Researcher: The target is ribonuclease VapC from Planctomycetota, possibly one domain of it. The sequences are:

Target: MAESNLILIDTCIWLPFFNRPHSDEKRHLDRLLDENRAAITGEVLYEILVGFRRNEQADWVASALFGVALIEPTWDEWRAGARLVRELRARGHSIPLTDVLLSAVALERGCAVYTIDPHFDLIPRLLKFHPE
Starting binder: MSEEEIEADYDEVEYLLERLESGDGADFFDDDEFDFFFRDDGVDRREFISFFLRTLLELLSRPLRRLRA

Co-folded model of the target and the binder:
């Protein structure tokens, strides 16, 4: 499959997707979903599901997200993420480990990341999805 | 997951949305559901639940269309 065409969607995009009808994020993610270009990592799926208080609602959301590509990091991608954390720390940057891992997967696969979190601006060579 | 599970969830969410929009389902969700990750305090609760359920139906329909085509 053409994984390089996939856009890795950060958790912060899913919030307005579910709760803001007129957000740019809703409009752009809808387009990516229609094009079969949206993907999530397991950590993002986990964060989304934790956001629902009741198992029933979380299970609906899990069923709904089943059609979205789920990316599991490879052994080497886990290691690349750890190296990236150390690189960022050497530059004086403390970025959440989950954001660095998502970025490492994106870098290794040549995928862009869709996020509104400015932490990702600190990650060298990261491709970011710029909706237009 | 199976197509049957996705279909069952679609049907349940659709049913709840229909009841909510008809006025019968105003009490489907507790006051504290969705209270810290996916609820924007600036959005009316009924409006939020309606939008959330519609968004779920849109997501659920995508894999079903592909499986049924």
């Amino acid at each position: 499959m053409a994984e390089s065409n996939l856009i890795l969607i950060d958790t912060c995009i899913w919030l307005p997707f579910f709760n803001r009808p007129h957000s740019d994020e809703k409009r752009h993610l809808d387009r990516l979903l229609d094009e079969n270009r949206a993907a999530i990592t397991g950590e993002v799926l986990y964060e989304i599901l934790v956001g629902f208080r009741r198992n029933e609602q979380a299970d609906w959301v899990a069923s709904a997200l089943f059609g979205v590509a789920l990316i599991e990091p490879t052994w080497d991608e886990w290691r690349a993420g750890a190296r990236l954390v150390r690189e960022l720390r050497a530059r004086g940057h403390s970025i959440p480990l989950t954001d660095v891992l998502l970025s490492a997967v994106a870098l290794e696969r040549g995928c862009a990341v869709y996020t509104i979190d400015p932490h990702f601006d600190l990650i060298p060579r990261l491709l970011k999805f710029h909706p237009e | 997951m199976s197509e049957e599970e996705i279909e069952a969830d679609y049907d349940e969410v659709e049913y709840l949305l229909e009841r909510l929009e008809s006025g019968d389902g105003a009490d489907f969700f507790d006051d504290d559901e969705f209270d810290f990750f996916f609820r924007d305090d600036g959005v009316d609760r009924r409006e939020f639940i309606s939008f959330f359920l519609r968004t779920l139906l849109e997501l659920l329909s995508r894999p079903l269309r592909r499986l049924r085509a």

Modeller: Everything said here about binding, structures and outcomes alike, comes from computed predictions, not from measurements.

Researcher: Take the variant Asp32→Asn/Phe38→Tyr/Thr55→Ile, with changes in a loop, helix 2 and helix 3 of the binder. Is its predicted binding improved?

Modeller: It appears not; predicted binding worsens, and the starting design remains the best design so far. Asp32 forms a salt bridge with the target's Arg53, while Asn32 hardly reaches it. Phe38 packs against the target's Phe18 and Phe52; Tyr38 leaves both and only grazes Asn19. Ile55 keeps Thr55's contacts with Phe17 and Phe18 and adds Lys26. The likeliest loss is charge, since neutral asparagine can't pair with arginine as aspartate does, but the three changes can't be separated.

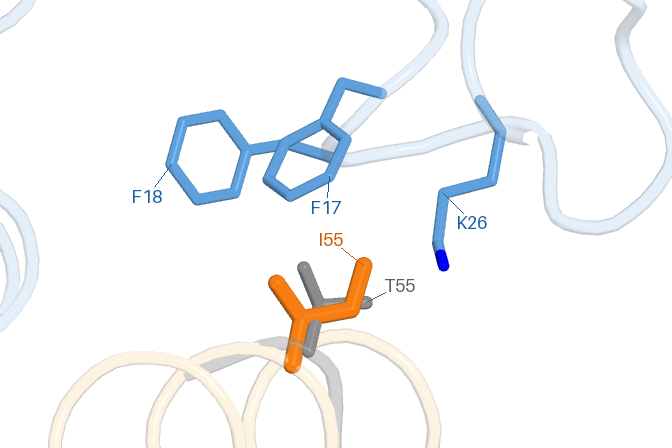
Close-up of Thr55→Ile with the target's Phe17, Phe18 and Lys26; the old side chain is gray, the new one orange and the target's residues blue. Only one of the repeated predictions is pictured each time, with dashes for its possible hydrogen bonds; only those that persist from model to model count as bonds in the text.

Researcher: Statement: Asp40→Gln/Phe51→Val/Phe52→Trp, in helices 2 and 3, would impair recognition of the target. True?

Modeller: True, recognition is predicted to be impaired, so none of these changes is kept. Asp40 gives up its salt bridge with the target's Arg20, and Gln40 rests on Asn19 instead. Phe51 spans Phe18, Asn19, Arg20, Pro21 and Lys26; Val51 keeps only Pro21. Trp52 still packs on the target's Phe18 and Phe52 and exchanges Val61 for Gln57 and Trp60. Valine is probably too small to cover what Phe51 covers, though the lost charge pair may matter as well.

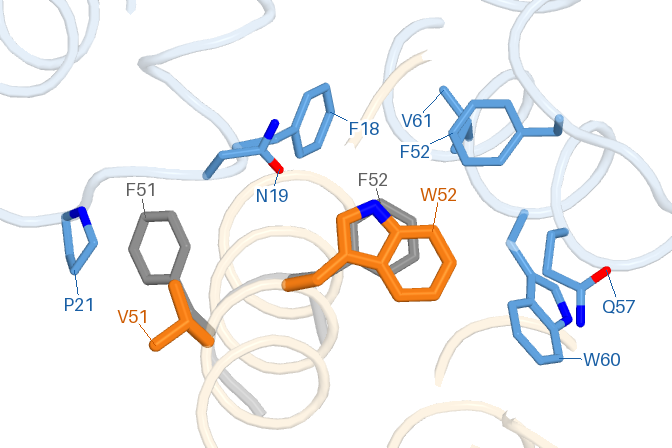
Close-up of Phe51→Val and Phe52→Trp with the target's Phe18, Asn19, Pro21, Phe52, Gln57, Trp60 and Val61.

Researcher: How should the Phe29→Leu/Phe37→Val/Leu53→Phe variant be ranked against the best design so far in binding the target?

Modeller: Level with it, by prediction, so the starting design stays in place. Residue 29, in a loop, has no steady target contact before or after. In helix 2, Phe37 packs on the target's Gly51, whereas Val37 packs on Asn19 and its backbone hydrogen-bonds there. In helix 3, Leu53 only brushes Trp60, and Phe53 packs on it properly. Meanwhile the binder's Phe34 loses Gln57. These gains and losses may simply offset each other.

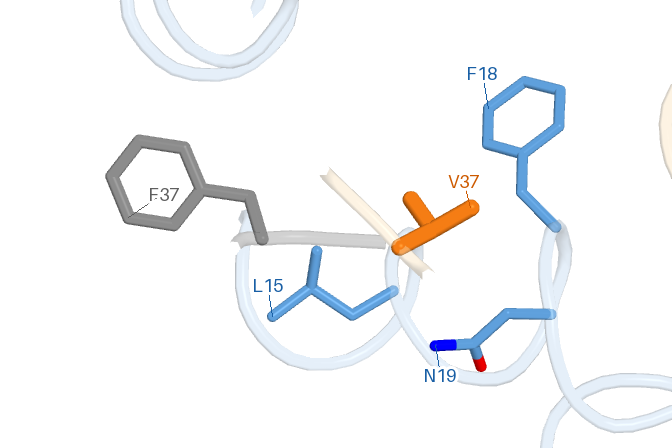
Close-up of Phe37→Val, with the old binder laid onto the new pose, beside the target's Leu15, Phe18 and Asn19.

Researcher: Is predicted binding improved by Asp9→Tyr/Glu12→Arg/Phe37→Leu, two changes in helix 1 and one in helix 2?

Modeller: It appears not; the prediction barely moves, and the starting design is still the best so far. Asp9 packs on the target's Trp60 and Ser63 and hydrogen-bonds to Ser63; Tyr9 loses that bond but adds contact with Asp59. Glu12 touches Trp60 yet sits near Glu56, a like charge. Arg12 turns that into a salt bridge, at the cost of the Trp60 contacts. Leu37 trades Gly51 for Asn19 and the target's Phe52. Better charge matching at position 12 may be balanced by the contacts given up.

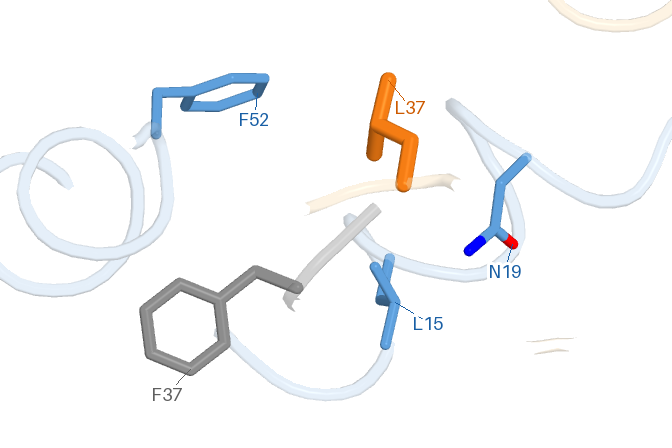
Close-up of Phe37→Leu, with the old binder laid onto the new pose, beside the target's Leu15, Asn19 and Phe52.

Researcher: Statement: Leu16→Phe/Val43→Leu/Leu60→Trp would impair recognition. True? These lie in helix 1, a loop and helix 3.

Modeller: Not true; recognition is predicted to improve, and all three changes carry forward. Phe16 keeps Leu16's packing on the target's Trp60. Val43 has no steady contact, while Leu43 reaches Pro21. Leu60 packs on Ser63 and Ala64; Trp60 of the binder keeps both, adds the target's own Trp60, and hydrogen-bonds to Ser63, including its backbone. Arg66 loses its hydrogen bond to Asn36. The added nonpolar contact probably helps, though no single change can claim the gain.

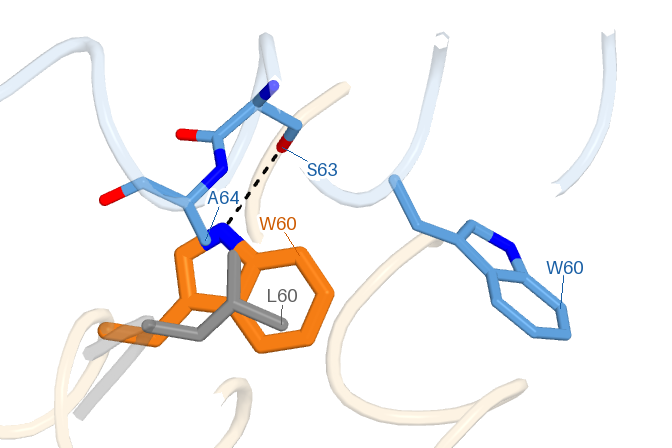
Close-up of Leu60→Trp with the target's Trp60, Ser63 and Ala64.

Researcher: With those in place, how should Glu33→Ser/Asp41→Ser/Ser61→Glu be ranked against the best design so far?

Modeller: Above it, by prediction, so this variant takes over. In its loop, Glu33 has a salt bridge with the target's Arg54 but also lies near the like-charged Glu56. Ser33 only skims this area, and the neighbouring Asp32 picks up a salt bridge with Arg54. Ser41 gains packing on Asn19, while residue 61 touches nothing steadily in either form. Easing the repulsion from Glu56 may contribute, but the changes came together.

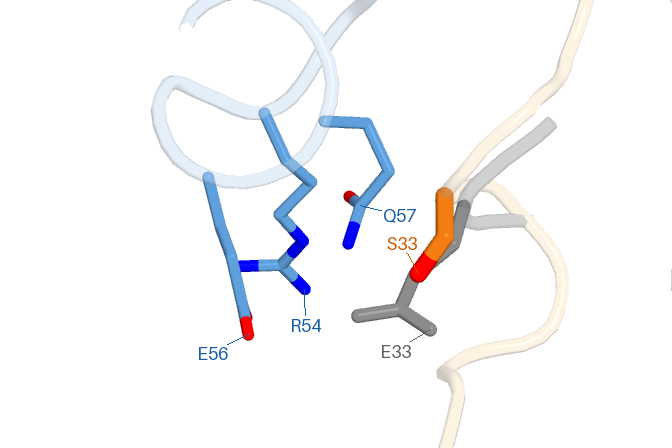
Close-up of Glu33→Ser with the target's Arg54, Glu56 and Gln57.

Researcher: Is predicted binding improved by Phe37→Leu/Phe51→Ile/Leu53→Thr?

Modeller: It appears not; predicted binding is far worse, and the three changes are dropped. Leu37 keeps the target's Leu15 and Phe52 and the backbone hydrogen bond to Asn19, but loses Phe18 and Gly51. Ile51 holds only Pro21 out of the broad patch under Phe51. Thr53 loses Leu53's packing on Trp60. Less nonpolar coverage is a plausible cause, with the blame shared among the three.

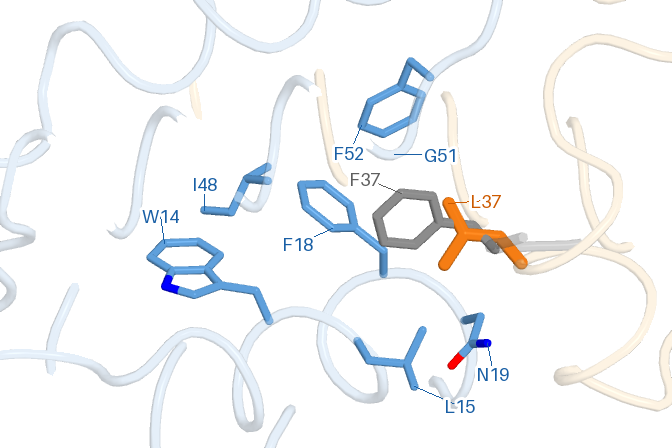
Close-up of Phe37→Leu with the target's Trp14, Leu15, Phe18, Asn19, Ile48, Gly51 and Phe52.

Researcher: Statement: Glu12→Arg/Pro63→Ala, in helices 1 and 3, would impair recognition. True?

Modeller: Not true; recognition is predicted to improve, and both changes are kept. Glu12 packs on and hydrogen-bonds to the target's Trp60 but faces the like charge of Glu56. Arg12 merely skims both residues in this pose. Pro63 packs on Gly67, and Ala63 only just meets it. Several nearby contacts fade too, so the contacts alone don't account for the gain. Removing a negative charge beside Glu56 is one reasonable inference.

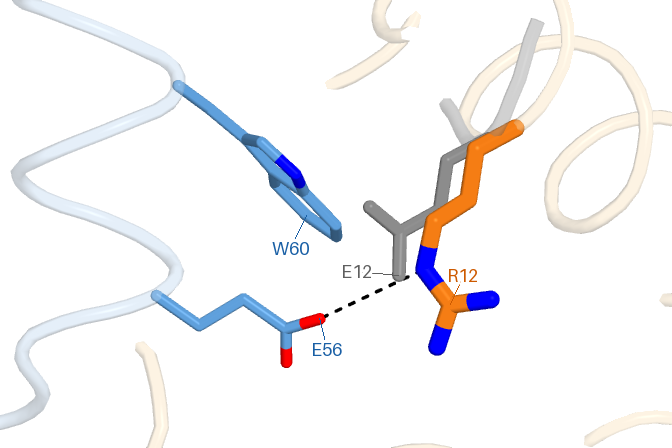
Close-up of Glu12→Arg with the target's Glu56 and Trp60.

Researcher: How should Phe34→His/Phe36→Met/Arg62→Trp be ranked against this new best design so far?

Modeller: Far below it, by prediction, so the best design so far is unchanged. In helix 3, Arg62 forms salt bridges with the target's Asp30 and Asp34 and packs on Leu33. Trp62 keeps Leu33, adds Gly67 and Val68, and its side chain hydrogen-bonds to Leu33's backbone, but both salt bridges go. His34 moves from Gln57 to Arg53, and Met36 swaps Leu15 for a faint touch on Gly51. An uncharged tryptophan can't replace arginine's pairing with two acids, which may explain part of the drop.

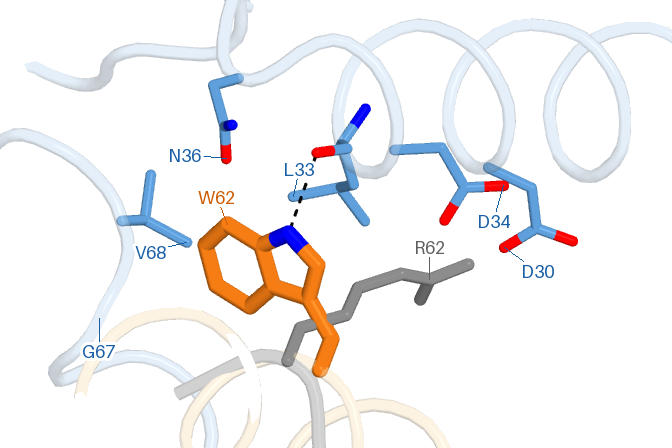
Close-up of Arg62→Trp with the target's Asp30, Leu33, Asp34, Asn36, Gly67 and Val68.

Researcher: Is predicted binding improved by Met1→Asn/Asp9→Asn/Phe51→Trp?

Modeller: It appears not; predicted binding worsens, and the changes are set aside. Met1 packs on the target's Ser63 and Phe66, while Asn1 has no steady contact. Asn9 keeps the hydrogen bond to Ser63 and packs on Trp60. Trp51 gains a side-chain hydrogen bond to Phe18's backbone but packs only on Pro21 and Lys26, giving up the rest of Phe51's patch. Asp40 also loses its salt bridge with Arg20. Polar asparagine is a poor match for nonpolar Phe66, though position 51 may weigh as much.

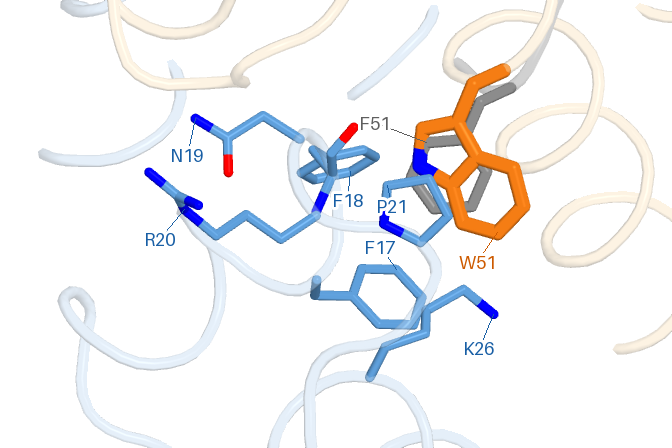
Close-up of Phe51→Trp with the target's Phe17, Phe18, Asn19, Arg20, Pro21 and Lys26.

Researcher: Statement: Ser33→Gln/Leu43→Ala/Leu59→Trp would impair recognition. True?

Modeller: True, and the predicted impairment is large, so nothing is carried forward. Ala43 loses Leu43's packing on the target's Pro21. Yet Gln33 gains a hydrogen bond to Glu56 and packs on Gln57, where Ser33 only skims. Trp59 keeps Leu59's contacts with Phe17, Phe18, Leu33 and Ala64, and adds Trp14, Leu65, Val68 and a hydrogen bond to Ala64's backbone. The contacts therefore don't explain so large a fall.

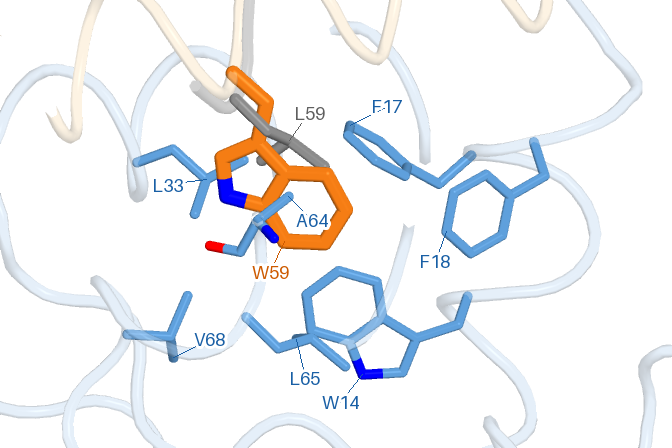
Close-up of Leu59→Trp with the target's Trp14, Phe17, Phe18, Leu33, Ala64, Leu65 and Val68.

Researcher: How should Asp30→Asn/Leu43→Gln/Phe48→Gln be ranked against the best design so far?

Modeller: Below it, by prediction, so the best design so far stands. The binder's Asp30 has a salt bridge with the target's Arg54; Asn30 has no steady contact. Gln43 only skims Asn19 and Pro21, where Leu43 packs on Pro21. At the start of helix 3, Phe48 packs on Asn19 and Gln48 does not. Losing a charge pair and two nonpolar contacts fits the decline, without showing which counts most.

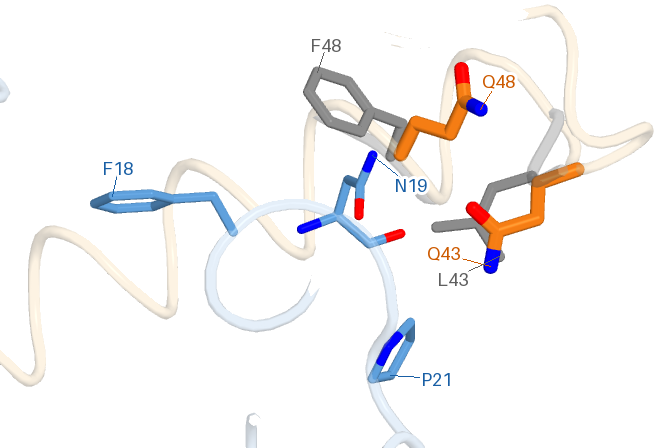
Close-up of Leu43→Gln and Phe48→Gln with the target's Phe18, Asn19 and Pro21.

Researcher: Is predicted binding improved by Ile6→Val/Phe16→Arg/Asp40→Gly?

Modeller: It appears not; predicted binding is about the same, and the best design so far is retained. Val6 loses Ile6's light touches on the target's Ser63 and Phe66. Arg16 exchanges packing on Trp60 for a salt bridge with Glu56. Gly40 loses Asp40's salt bridge with Arg20 and the hydrogen bonds to Asn19 and Arg20. Elsewhere, Arg65 gains a salt bridge with Asp34. New charge pairs may be compensating for the one lost at position 40.

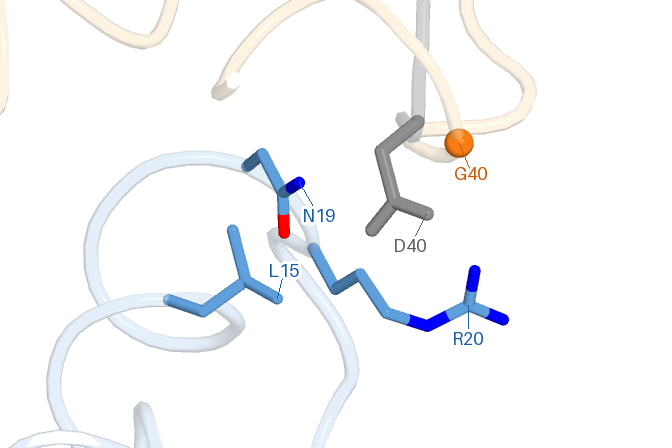
Close-up of Asp40→Gly with the target's Leu15, Asn19 and Arg20.

Researcher: Statement: Leu43→Asp/Phe52→Ile/Arg62→Pro would impair recognition. True?

Modeller: True, with a large predicted loss, and all three are rejected. Beforehand, Leu43 packs on the target's Pro21, Phe52 on its Phe18, Phe52 and Val61, and Arg62 pairs with Asp30 and Asp34. Afterwards the model can't place the binder reliably, so there are no new contacts to interpret. Proline tends to disrupt helices, and position 62 lies in one, but that remains a guess about a combined change.

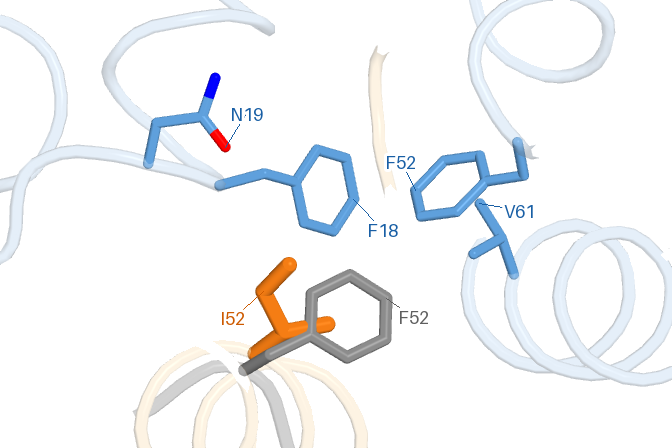
Close-up of Phe52→Ile with the target's Phe18, Asn19, Phe52 and Val61.

Researcher: How should Arg12→Lys/Phe34→Asn/Phe51→Met be ranked against the best design so far?

Modeller: Far below it, by prediction, so Arg12, Phe34 and Phe51 all stay. Lys12 actually gains a salt bridge with the target's Glu56 and packing on Trp60, both of which Arg12 only skims here. Asn34 shifts from Gln57 to Arg53. Met51 keeps Phe18, Asn19 and Pro21 but drops Arg20 and Lys26. Contacts made by Asp32, Leu43 and Leu59 also disappear. The losses around positions 34 and 51 look more telling than the change at 12, though nothing isolates them.

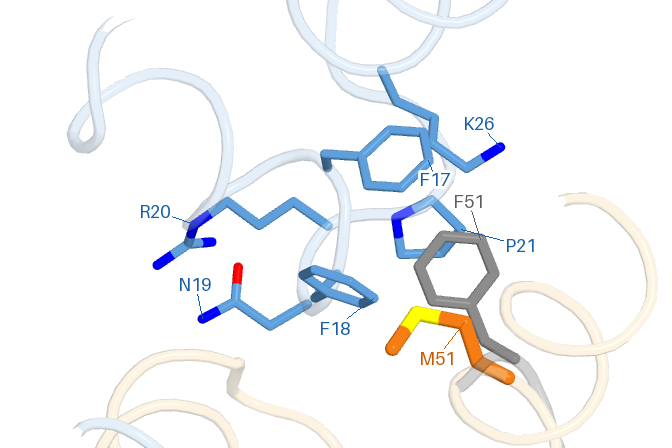
Close-up of Phe51→Met with the target's Phe17, Phe18, Asn19, Arg20, Pro21 and Lys26.

Researcher: Is predicted binding improved by Phe16→Ile/Phe37→Leu/Trp60→Met?

Modeller: It appears so; the prediction is better, and this variant becomes the best design so far. Ile16 still packs on the target's Trp60. Leu37 keeps Leu15, Phe18, Phe52 and the backbone hydrogen bond to Asn19, and exchanges Gly51 for packing on Asn19. Met60 retains Trp60, Ser63 and Ala64 but loses the hydrogen bond to Ser63. Ile6 and Asp9 regain firmer contacts nearby. Smaller nonpolar side chains seem to suffice at these three positions, in this combination.

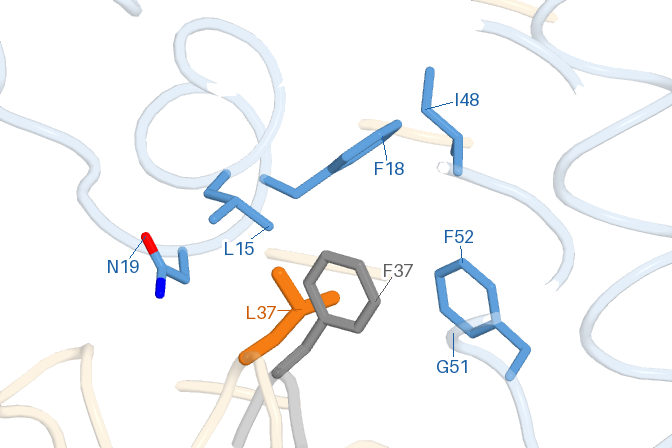
Close-up of Phe37→Leu with the target's Leu15, Phe18, Asn19, Ile48, Gly51 and Phe52.

Researcher: Statement: Val13→Met/Met60→Tyr/Arg62→Tyr would impair recognition. True?

Modeller: True, recognition is predicted to be impaired, and the changes are not adopted. Met13 packs on the target's Trp60 just as Val13 does. Tyr60 keeps Ser63 and Ala64 and its side chain hydrogen-bonds to Trp60's backbone, but it no longer packs on Trp60. Tyr62 adds Gly67, Val68 and a hydrogen bond to Asn36, yet loses Arg62's salt bridge with Asp34. That missing charge pair is a likely contributor, as tyrosine is neutral.

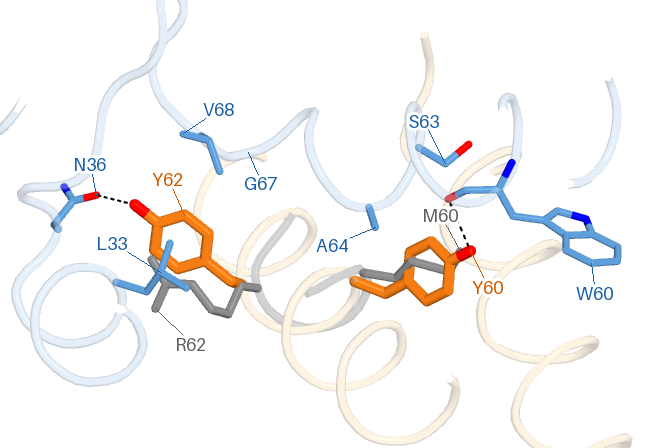
Close-up of Arg62→Tyr and Met60→Tyr with the target's Leu33, Asn36, Trp60, Ser63, Ala64, Gly67 and Val68.

Researcher: How should Arg12→Lys/Ala63→Lys/Leu67→Ile be ranked against the best design so far?

Modeller: Below it, by prediction, so the best design so far keeps its place. Arg12 now has a salt bridge with the target's Glu56 and packs on Trp60; Lys12 merely skims Trp60. Lys63 packs on Phe66 and Gly67, which Ala63 only grazes. Near the end of helix 3, Leu67 packs on Phe66, but Ile67 has no steady contact. The lost pairing at Glu56 and the lost nonpolar contact at Phe66 are both plausible causes.

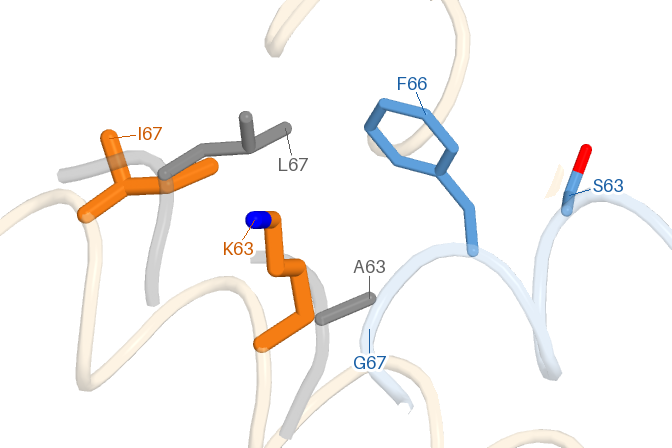
Close-up of Ala63→Lys and Leu67→Ile with the target's Ser63, Phe66 and Gly67.

Researcher: Which design ends up best overall?

Modeller: The one carrying Ile16, Leu37 and Met60 on top of the earlier accepted changes. It is predicted to be far better than the starting design, with a confidently modelled interface.

Final binder: MSEEEIEADYDRVEYILERLESGDGADFFDDDSFDFLFRDSGLDRREFISFFLRTLLELMERALRRLRA

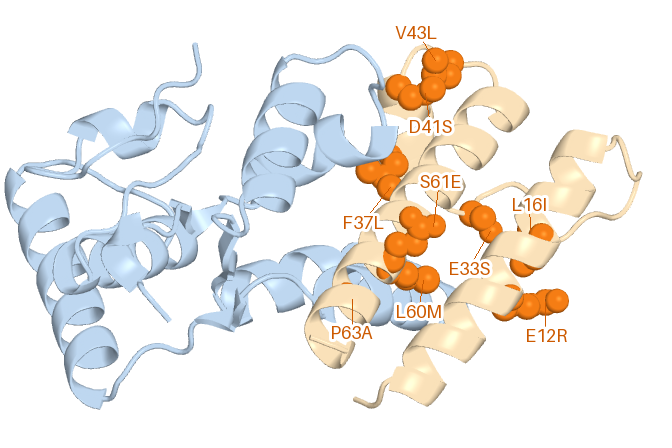
The whole final complex, with the target pale blue, the binder pale orange and the side chains that differ from the start shown as orange spheres.

Researcher: What, then, does this target want from a binder?

Modeller: The predictions favor a nonpolar core with charges matched around it. Phe51 is the clearest case: it covers the target's Phe18 to Pro21 stretch and Lys26, and every variant replacing it, with Val, Ile, Trp or Met, ranks lower, though always alongside other changes. Phe52 and Leu59 also look worth keeping, and Leu43 suits Pro21 better than Ala, Gln or Asp appears to.

Around the target's Trp60, modest nonpolar side chains at positions 13, 16 and 60 serve well. Leu37 is less certain: it appears in variants ranked level, far worse and better, so its partners matter.

For charge, the predictions favor Arg62 facing the target's Asp34, with Trp, Pro and Tyr all in lower-ranked variants. They also favor acids at 30 and 32 facing Arg54 and Arg53. Asp40 pairs with Arg20, but the variant with Gly40 holds level, so it may be replaceable. Near Glu56, avoid a negative charge at position 12; arginine is the safer choice there, and small Ser33 is preferable to Glu or Gln on present evidence.

Above all, avoid trading a salt bridge for a bulky neutral side chain just because it touches more of the target. Trp59, Trp62 and Tyr62 all gain contacts, and all sit in variants predicted to bind less well.